Engineer: The target is a DUF1937 family protein from Rhodovastum atsumiense: MGRGGTGRVSYWYICSPYTRYPMGREAAFRMACRVTAALIRCGVPVLSPICHSHPIAEHGDIDPTDVELWLRADAPLMASARGLIVVKAPGWRQSVGIAAEIADFTQAGKPIVFMSVREPLVIPREVLP

The starting design is a nanobody, numbered sequentially along its chain: EVQLLESGGGLVQPGGSLRLSCAASGRTSSLYFQGWFRQAPGKGREFVATIFISDNAKYYGDSVKGRFTISRDNSKNTAYLQMNSLRAEDTAVYYCAADNPDYDDDSDDDDEFYWGQGTQVTVSS

How does it sit?

Analyst: Its Phe33, Phe37, Phe113 and Trp115 gather around the target's loop residue Met23. CDR2 meets the target helix carrying Glu26, Ala27 and Arg30, while CDR3 runs across the target's Pro90 and Arg118. These structures and all binding outcomes are computed estimates, not measurements.

Engineer: In the first trial, does Y103D+E112Y bind more tightly than the starting design?

Analyst: No, far less tightly, by prediction. In CDR3, Tyr103 lies against the target's Pro90 and Val117, and Glu112 also touches Pro90. The variant has no reliable placement. Trading a ring for a charge beside nonpolar residues may hurt, but neither change is isolated.

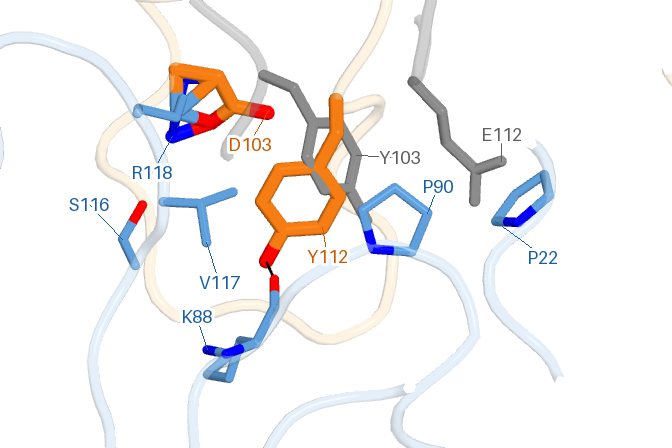
Y103D+E112Y near target Pro90, Val117 and Arg118, with old side chains gray, new ones orange and target residues blue. In every panel, a dashed line is a polar contact in that particular model; a bond that most other predictions lack is treated as absent in the text.

Engineer: Suppose we swap in F113W. Is that an upgrade?

Analyst: No, a predicted downgrade. Tryptophan touches the same target residues as this CDR3 phenylalanine: Tyr21, Pro22, Met23 and Pro90. The contacts don't explain the loss.

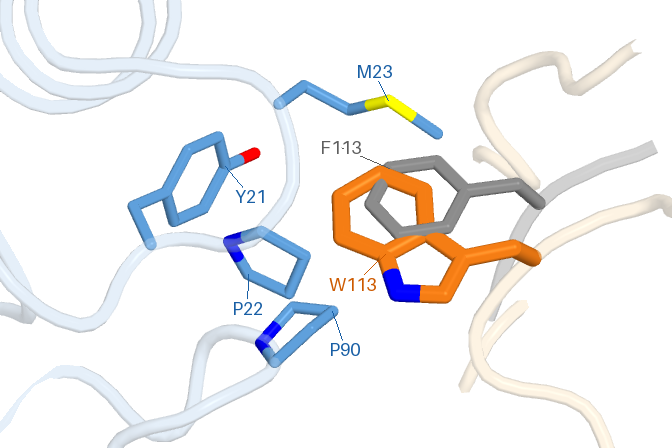
F113W beside target Tyr21, Pro22, Met23 and Pro90.

Engineer: What does Y32W+D104E+F113H do to affinity?

Analyst: It lowers predicted affinity sharply, leaving the pose uncertain. Tryptophan lacks the hydroxyl of CDR1's Tyr32, which hydrogen-bonds to the target's Glu119. Glutamate lengthens the side chain paired with the target's Arg118, and histidine makes position 113 more polar. Any could contribute.

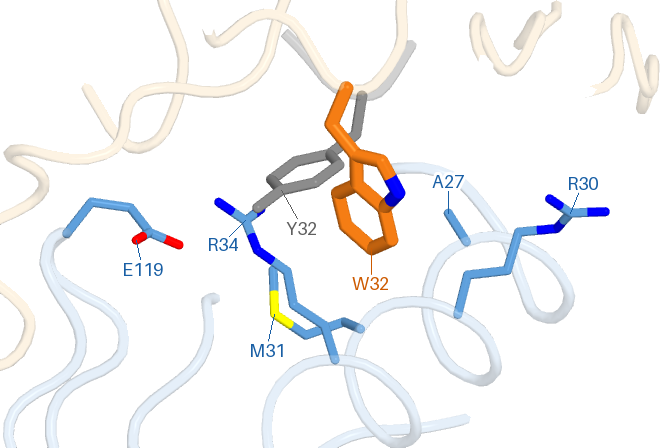
Y32W near target Arg34 and Glu119.

Engineer: What's the verdict on F52I+Y59W+D105N?

Analyst: Very unfavourable, with much weaker modelled binding and no dependable pose. The changes replace two CDR2 rings resting on the target's Glu26 helix and remove the charge that pairs CDR3's Asp105 with the target's Arg93. Their effects can't be separated.

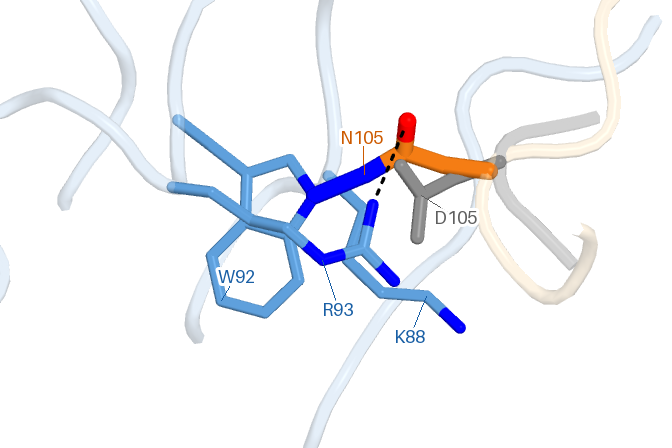
D105N near target Lys88, Trp92 and Arg93.

Engineer: Is D105Y worse at binding?

Analyst: No, it's predicted to be better, and becomes the working design. Tyrosine keeps contact with the target's Lys88 and Trp92 but gives up aspartate's hydrogen bond to Trp92 and salt bridge to Arg93. The binder shifts: its Phe47 and Thr50 reach the target's Met23, its Phe37 moves to Pro22, and its Tyr32 releases Arg34 and Glu119. The new seating may outweigh the lost polar bonds.

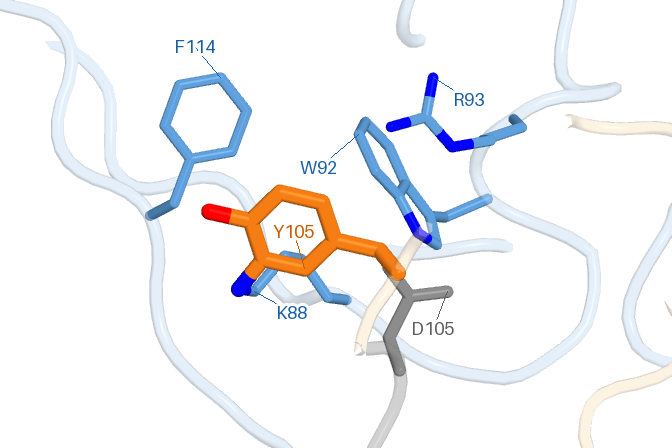
D105Y near target Lys88, Trp92 and Arg93.

Engineer: Does adding D99Y make binding stronger or weaker?

Analyst: Much weaker, in the prediction. CDR3's Asp99 has no steady partner, and tyrosine reaches the target's Pro90. But the binder's Phe52 leaves Met23, its Ser54 loses a hydrogen bond to Arg34, and its Tyr105 leaves Lys88. A new salt bridge from its Asp102 to Arg118 apparently can't compensate.

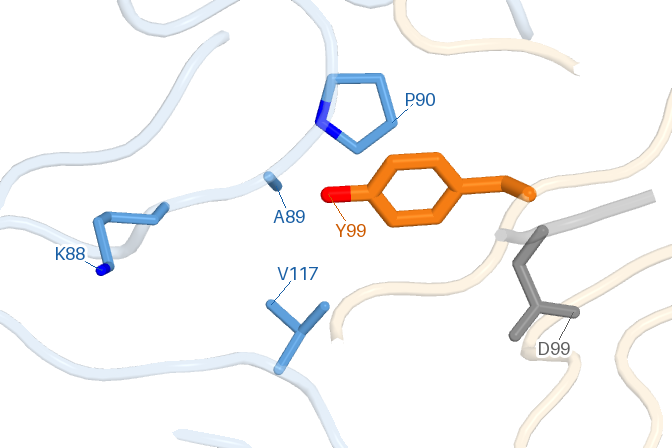
D99Y near target Pro90 and Val117.

Engineer: Does T50M+D104E+E112L bind more tightly than the working design?

Analyst: No, it's expected to bind far less tightly, and has no convincing placement. CDR2's Thr50 touches the target's Met23, Glu112 touches Pro90, and Asp104 now lacks a steady partner. Methionine might crowd Met23, but no single change can be blamed.

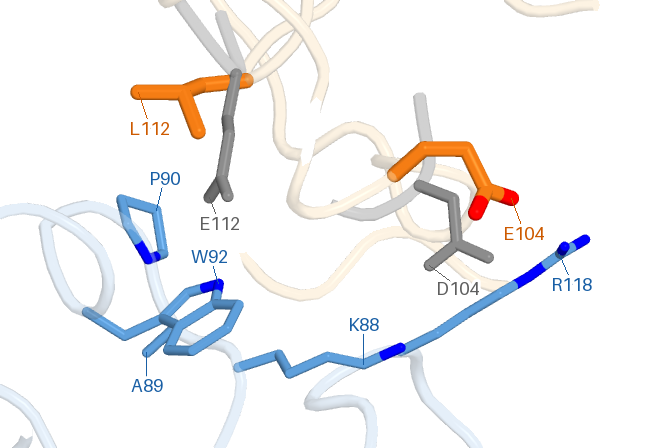
D104E+E112L near target Lys88, Pro90 and Arg118.

Engineer: Would F113W be an upgrade with Tyr105 present?

Analyst: No, a large predicted downgrade. Phe113 now rests on the target's Pro22 and Pro90, and with tryptophan the pose becomes uncertain. The larger ring may not fit this particular arrangement.

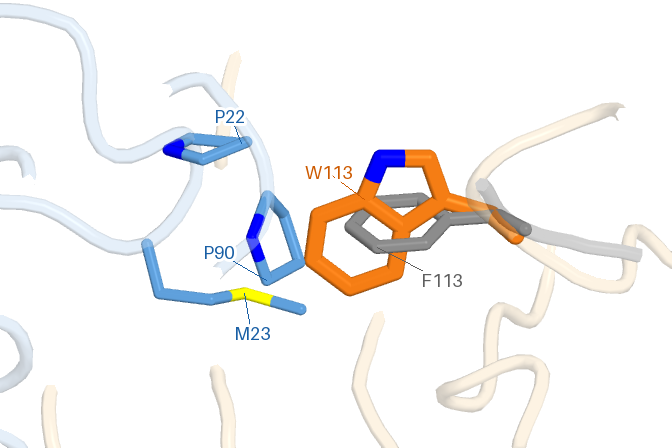
F113W beside target Pro22, Met23 and Pro90.

Engineer: What does F113V do to affinity?

Analyst: It greatly lowers computed affinity. Valine loses the target's Pro22 and only grazes Pro90, while the binder's Phe52 slips off Met23. It's probably too short to span the prolines, whose rings pack well against aromatic faces.

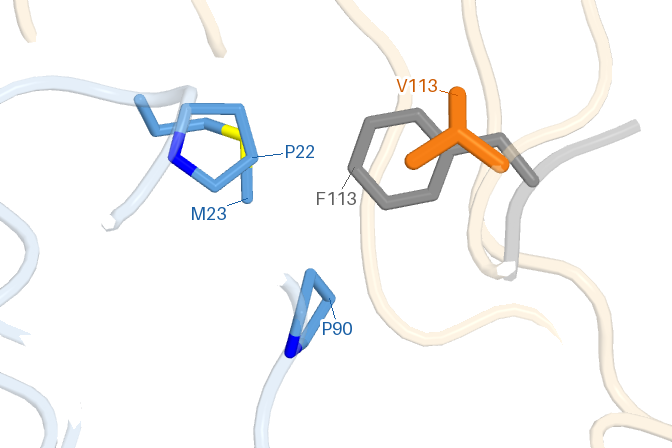
F113V beside target Pro22, Met23 and Pro90.

Engineer: What's the verdict on D99Y+F113W?

Analyst: Unfavourable for predicted binding, though milder than either change alone on this design. Both new rings touch the target's Pro90, and Trp113 retains Pro22. The binder's Pro101 gains Val117, but its Tyr105 loses Trp92. The two changes evidently don't simply add.

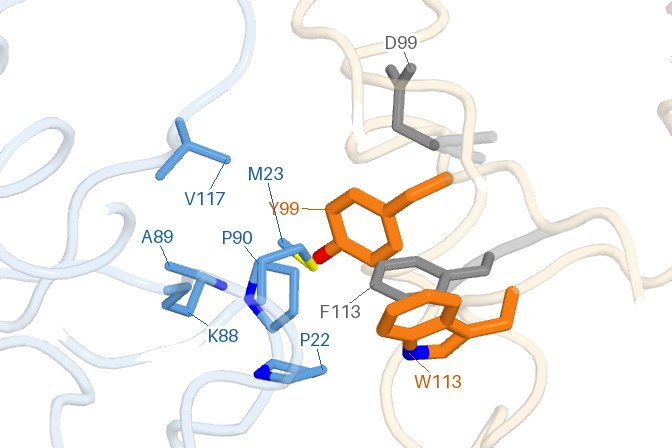
D99Y+F113W around target Pro22 and Pro90.

Engineer: Is Q34M+Y105D worse at binding?

Analyst: Yes, worse by prediction. CDR1 position 34 has no steady contact either way. Asp105 recovers its bonds to the target's Trp92 and Arg93, and the pose shifts, with the binder's Tyr32 regaining Arg34 and Glu119 while its Thr50 and Phe52 leave Met23. That suggests position 105 steers the seating, though Met34 may contribute.

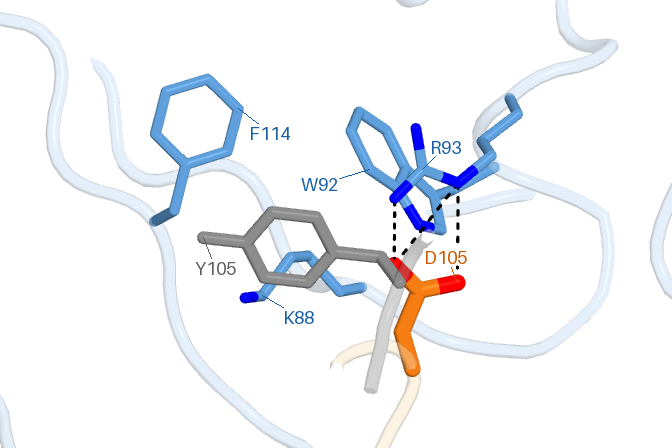
Y105D near target Lys88, Trp92 and Arg93.

Engineer: Stronger or weaker for T50V+Y103R?

Analyst: Stronger, as modelled, so both changes enter the working design. Valine replaces threonine's hydroxyl with a methyl, which plausibly suits the target's nonpolar Met23. Arg103 has no steady partner, losing tyrosine's hydrogen bond to the target's Arg118, which involved backbone. The binder's Asp104 gains Lys88, and its Tyr105 trades Lys88 and Trp92 for Ala89. This trial alone can't divide the credit.

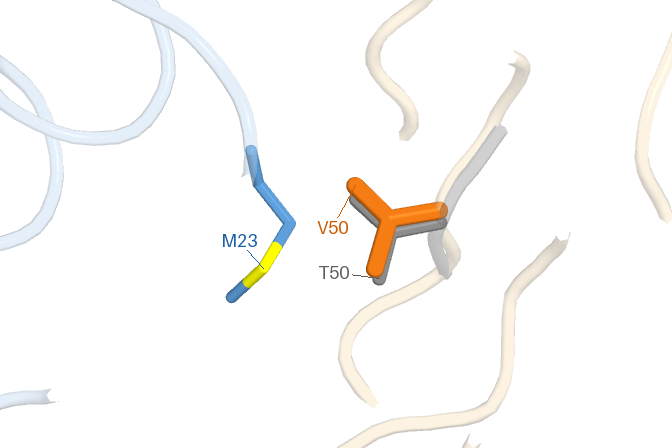
T50V beside target Met23.

Engineer: Does D99Y tighten binding on this design?

Analyst: No, predicted binding is about equal, so Asp99 stays. Tyrosine again reaches the target's Pro90, and the binder's Tyr32 and Asp102 gain Val117 and Arg118. Its Phe52 loses Met23, though, and its Asp104 loses a salt bridge to Lys88. These may cancel out.

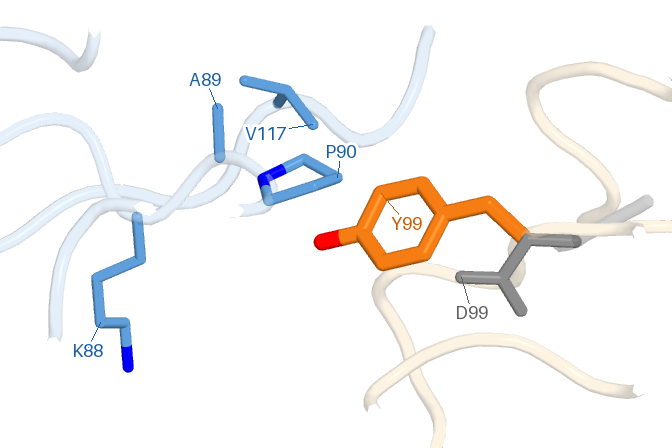
D99Y near target Lys88, Pro90 and Val117.

Engineer: Would F52Q be an upgrade?

Analyst: No, a steep computed downgrade. Phe52 covers the target's Met23, Ala27 and Arg30, whereas glutamine holds none steadily. The binder's Ser54 also loses its hydrogen bonds to Arg34 and Glu119, and its Asp55 loses the salt bridge to Arg30. The ring seems to hold CDR2 where those bonds can form.

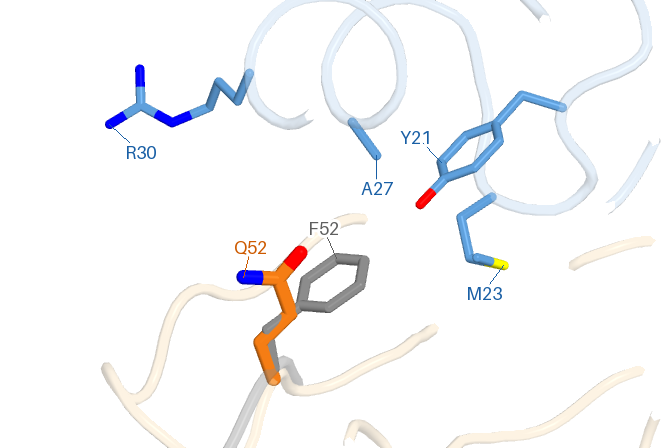
F52Q near target Met23, Ala27 and Arg30.

Engineer: What does D99Y+R103Y+F113W do to affinity?

Analyst: It raises predicted affinity, and all three changes are kept. Tyr99 meets the target's Pro90, Trp113 spans Pro22 and Pro90, and Tyr103 lies against Arg118 and Val122, where arginine had no steady partner. The binder's Tyr32 gains Val117, its Phe47 gains Pro22 and its Asp102 hydrogen-bonds to Ser116, although its Phe52 leaves Met23 and its Asp104 leaves Lys88. This variant differs from the unfavourable D99Y+F113W one only by Val50, so valine appears to let these rings pay off.

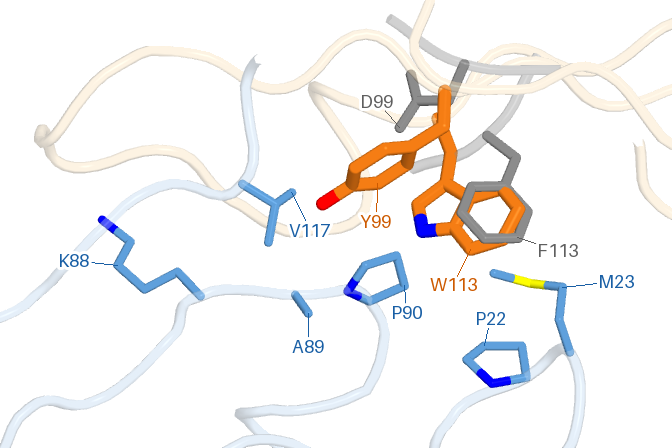
D99Y and F113W around target Pro22 and Pro90.

Engineer: What's the verdict on V50D+S54F?

Analyst: Strongly unfavourable in the prediction, with no trustworthy pose. Aspartate puts a charge where valine touches the target's Met23, and phenylalanine removes the hydroxyl of Ser54, which bonds to the target's Arg34 and Glu119. Either could be responsible.

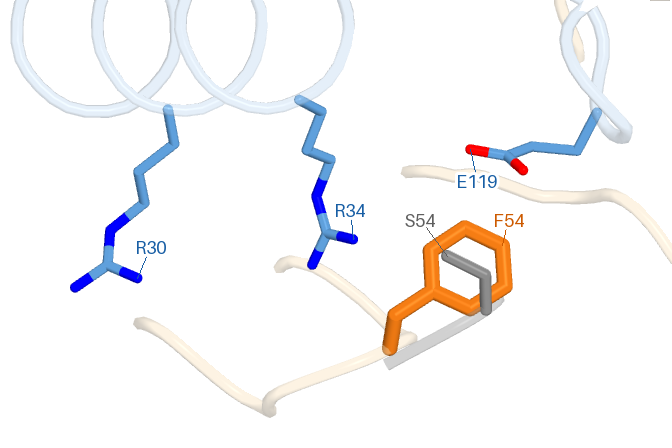
S54F near target Arg30, Arg34 and Glu119.

Engineer: Is F33Y worse at binding?

Analyst: Yes, far worse as modelled, and its placement is unresolved. CDR1's Phe33 rests against the target's Met23. Tyrosine adds only a hydroxyl, which may lack room or a bonding partner there.

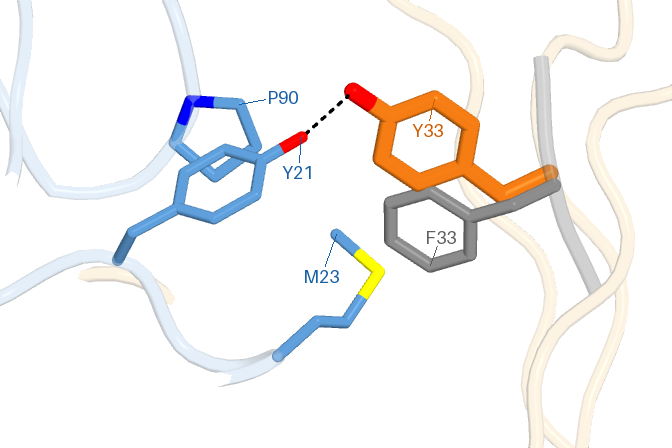
F33Y near target Tyr21, Met23 and Pro90.

Engineer: Which design comes out best overall?

Analyst: The one carrying T50V+D99Y+D105Y+F113W, with a confidently modelled interface and far better predicted binding than the start: EVQLLESGGGLVQPGGSLRLSCAASGRTSSLYFQGWFRQAPGKGREFVAVIFISDNAKYYGDSVKGRFTISRDNSKNTAYLQMNSLRAEDTAVYYCAAYNPDYDYDSDDDDEWYWGQGTQVTVSS

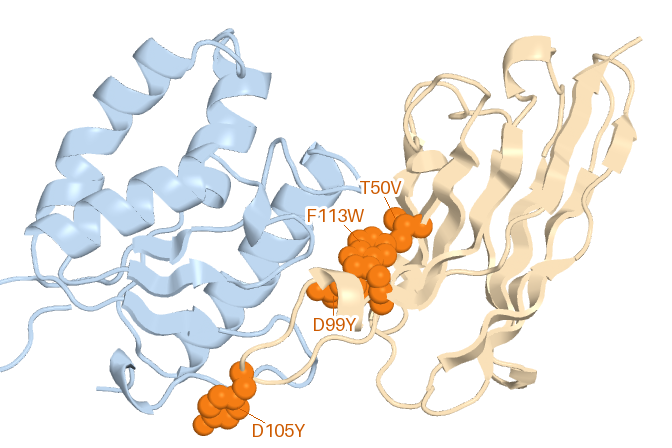
The final complex, with the target pale blue, the binder pale orange and side chains that differ from the start as orange spheres.

Engineer: What does this target want from a binder?

Analyst: The predictions favor nonpolar cover for the target's Pro22 and Met23, supplied by the binder's Phe33, Phe37, Phe47 and Val50. Along the target's helix they favor a ring at binder position 52, with Tyr59 alongside, Ser54 hydrogen-bonding to Arg34 and Glu119, and Asp55 pairing with Arg30 and Arg34.

In CDR3 they favor tyrosine at 105, apparently for the seating it brings, and an aromatic at 113 across the target's Pro22 and Pro90. Tyr99 and Trp113 help only as part of a combination with Val50 and Tyr103, the last lying against the target's Arg118 and Val122.

They argue against a small side chain at binder position 113, glutamine at 52, an added hydroxyl at 33 and, less certainly, charge at 50 or bulk at 54. An extra contact or salt bridge is no assurance of better predicted binding if the rest of the interface loosens.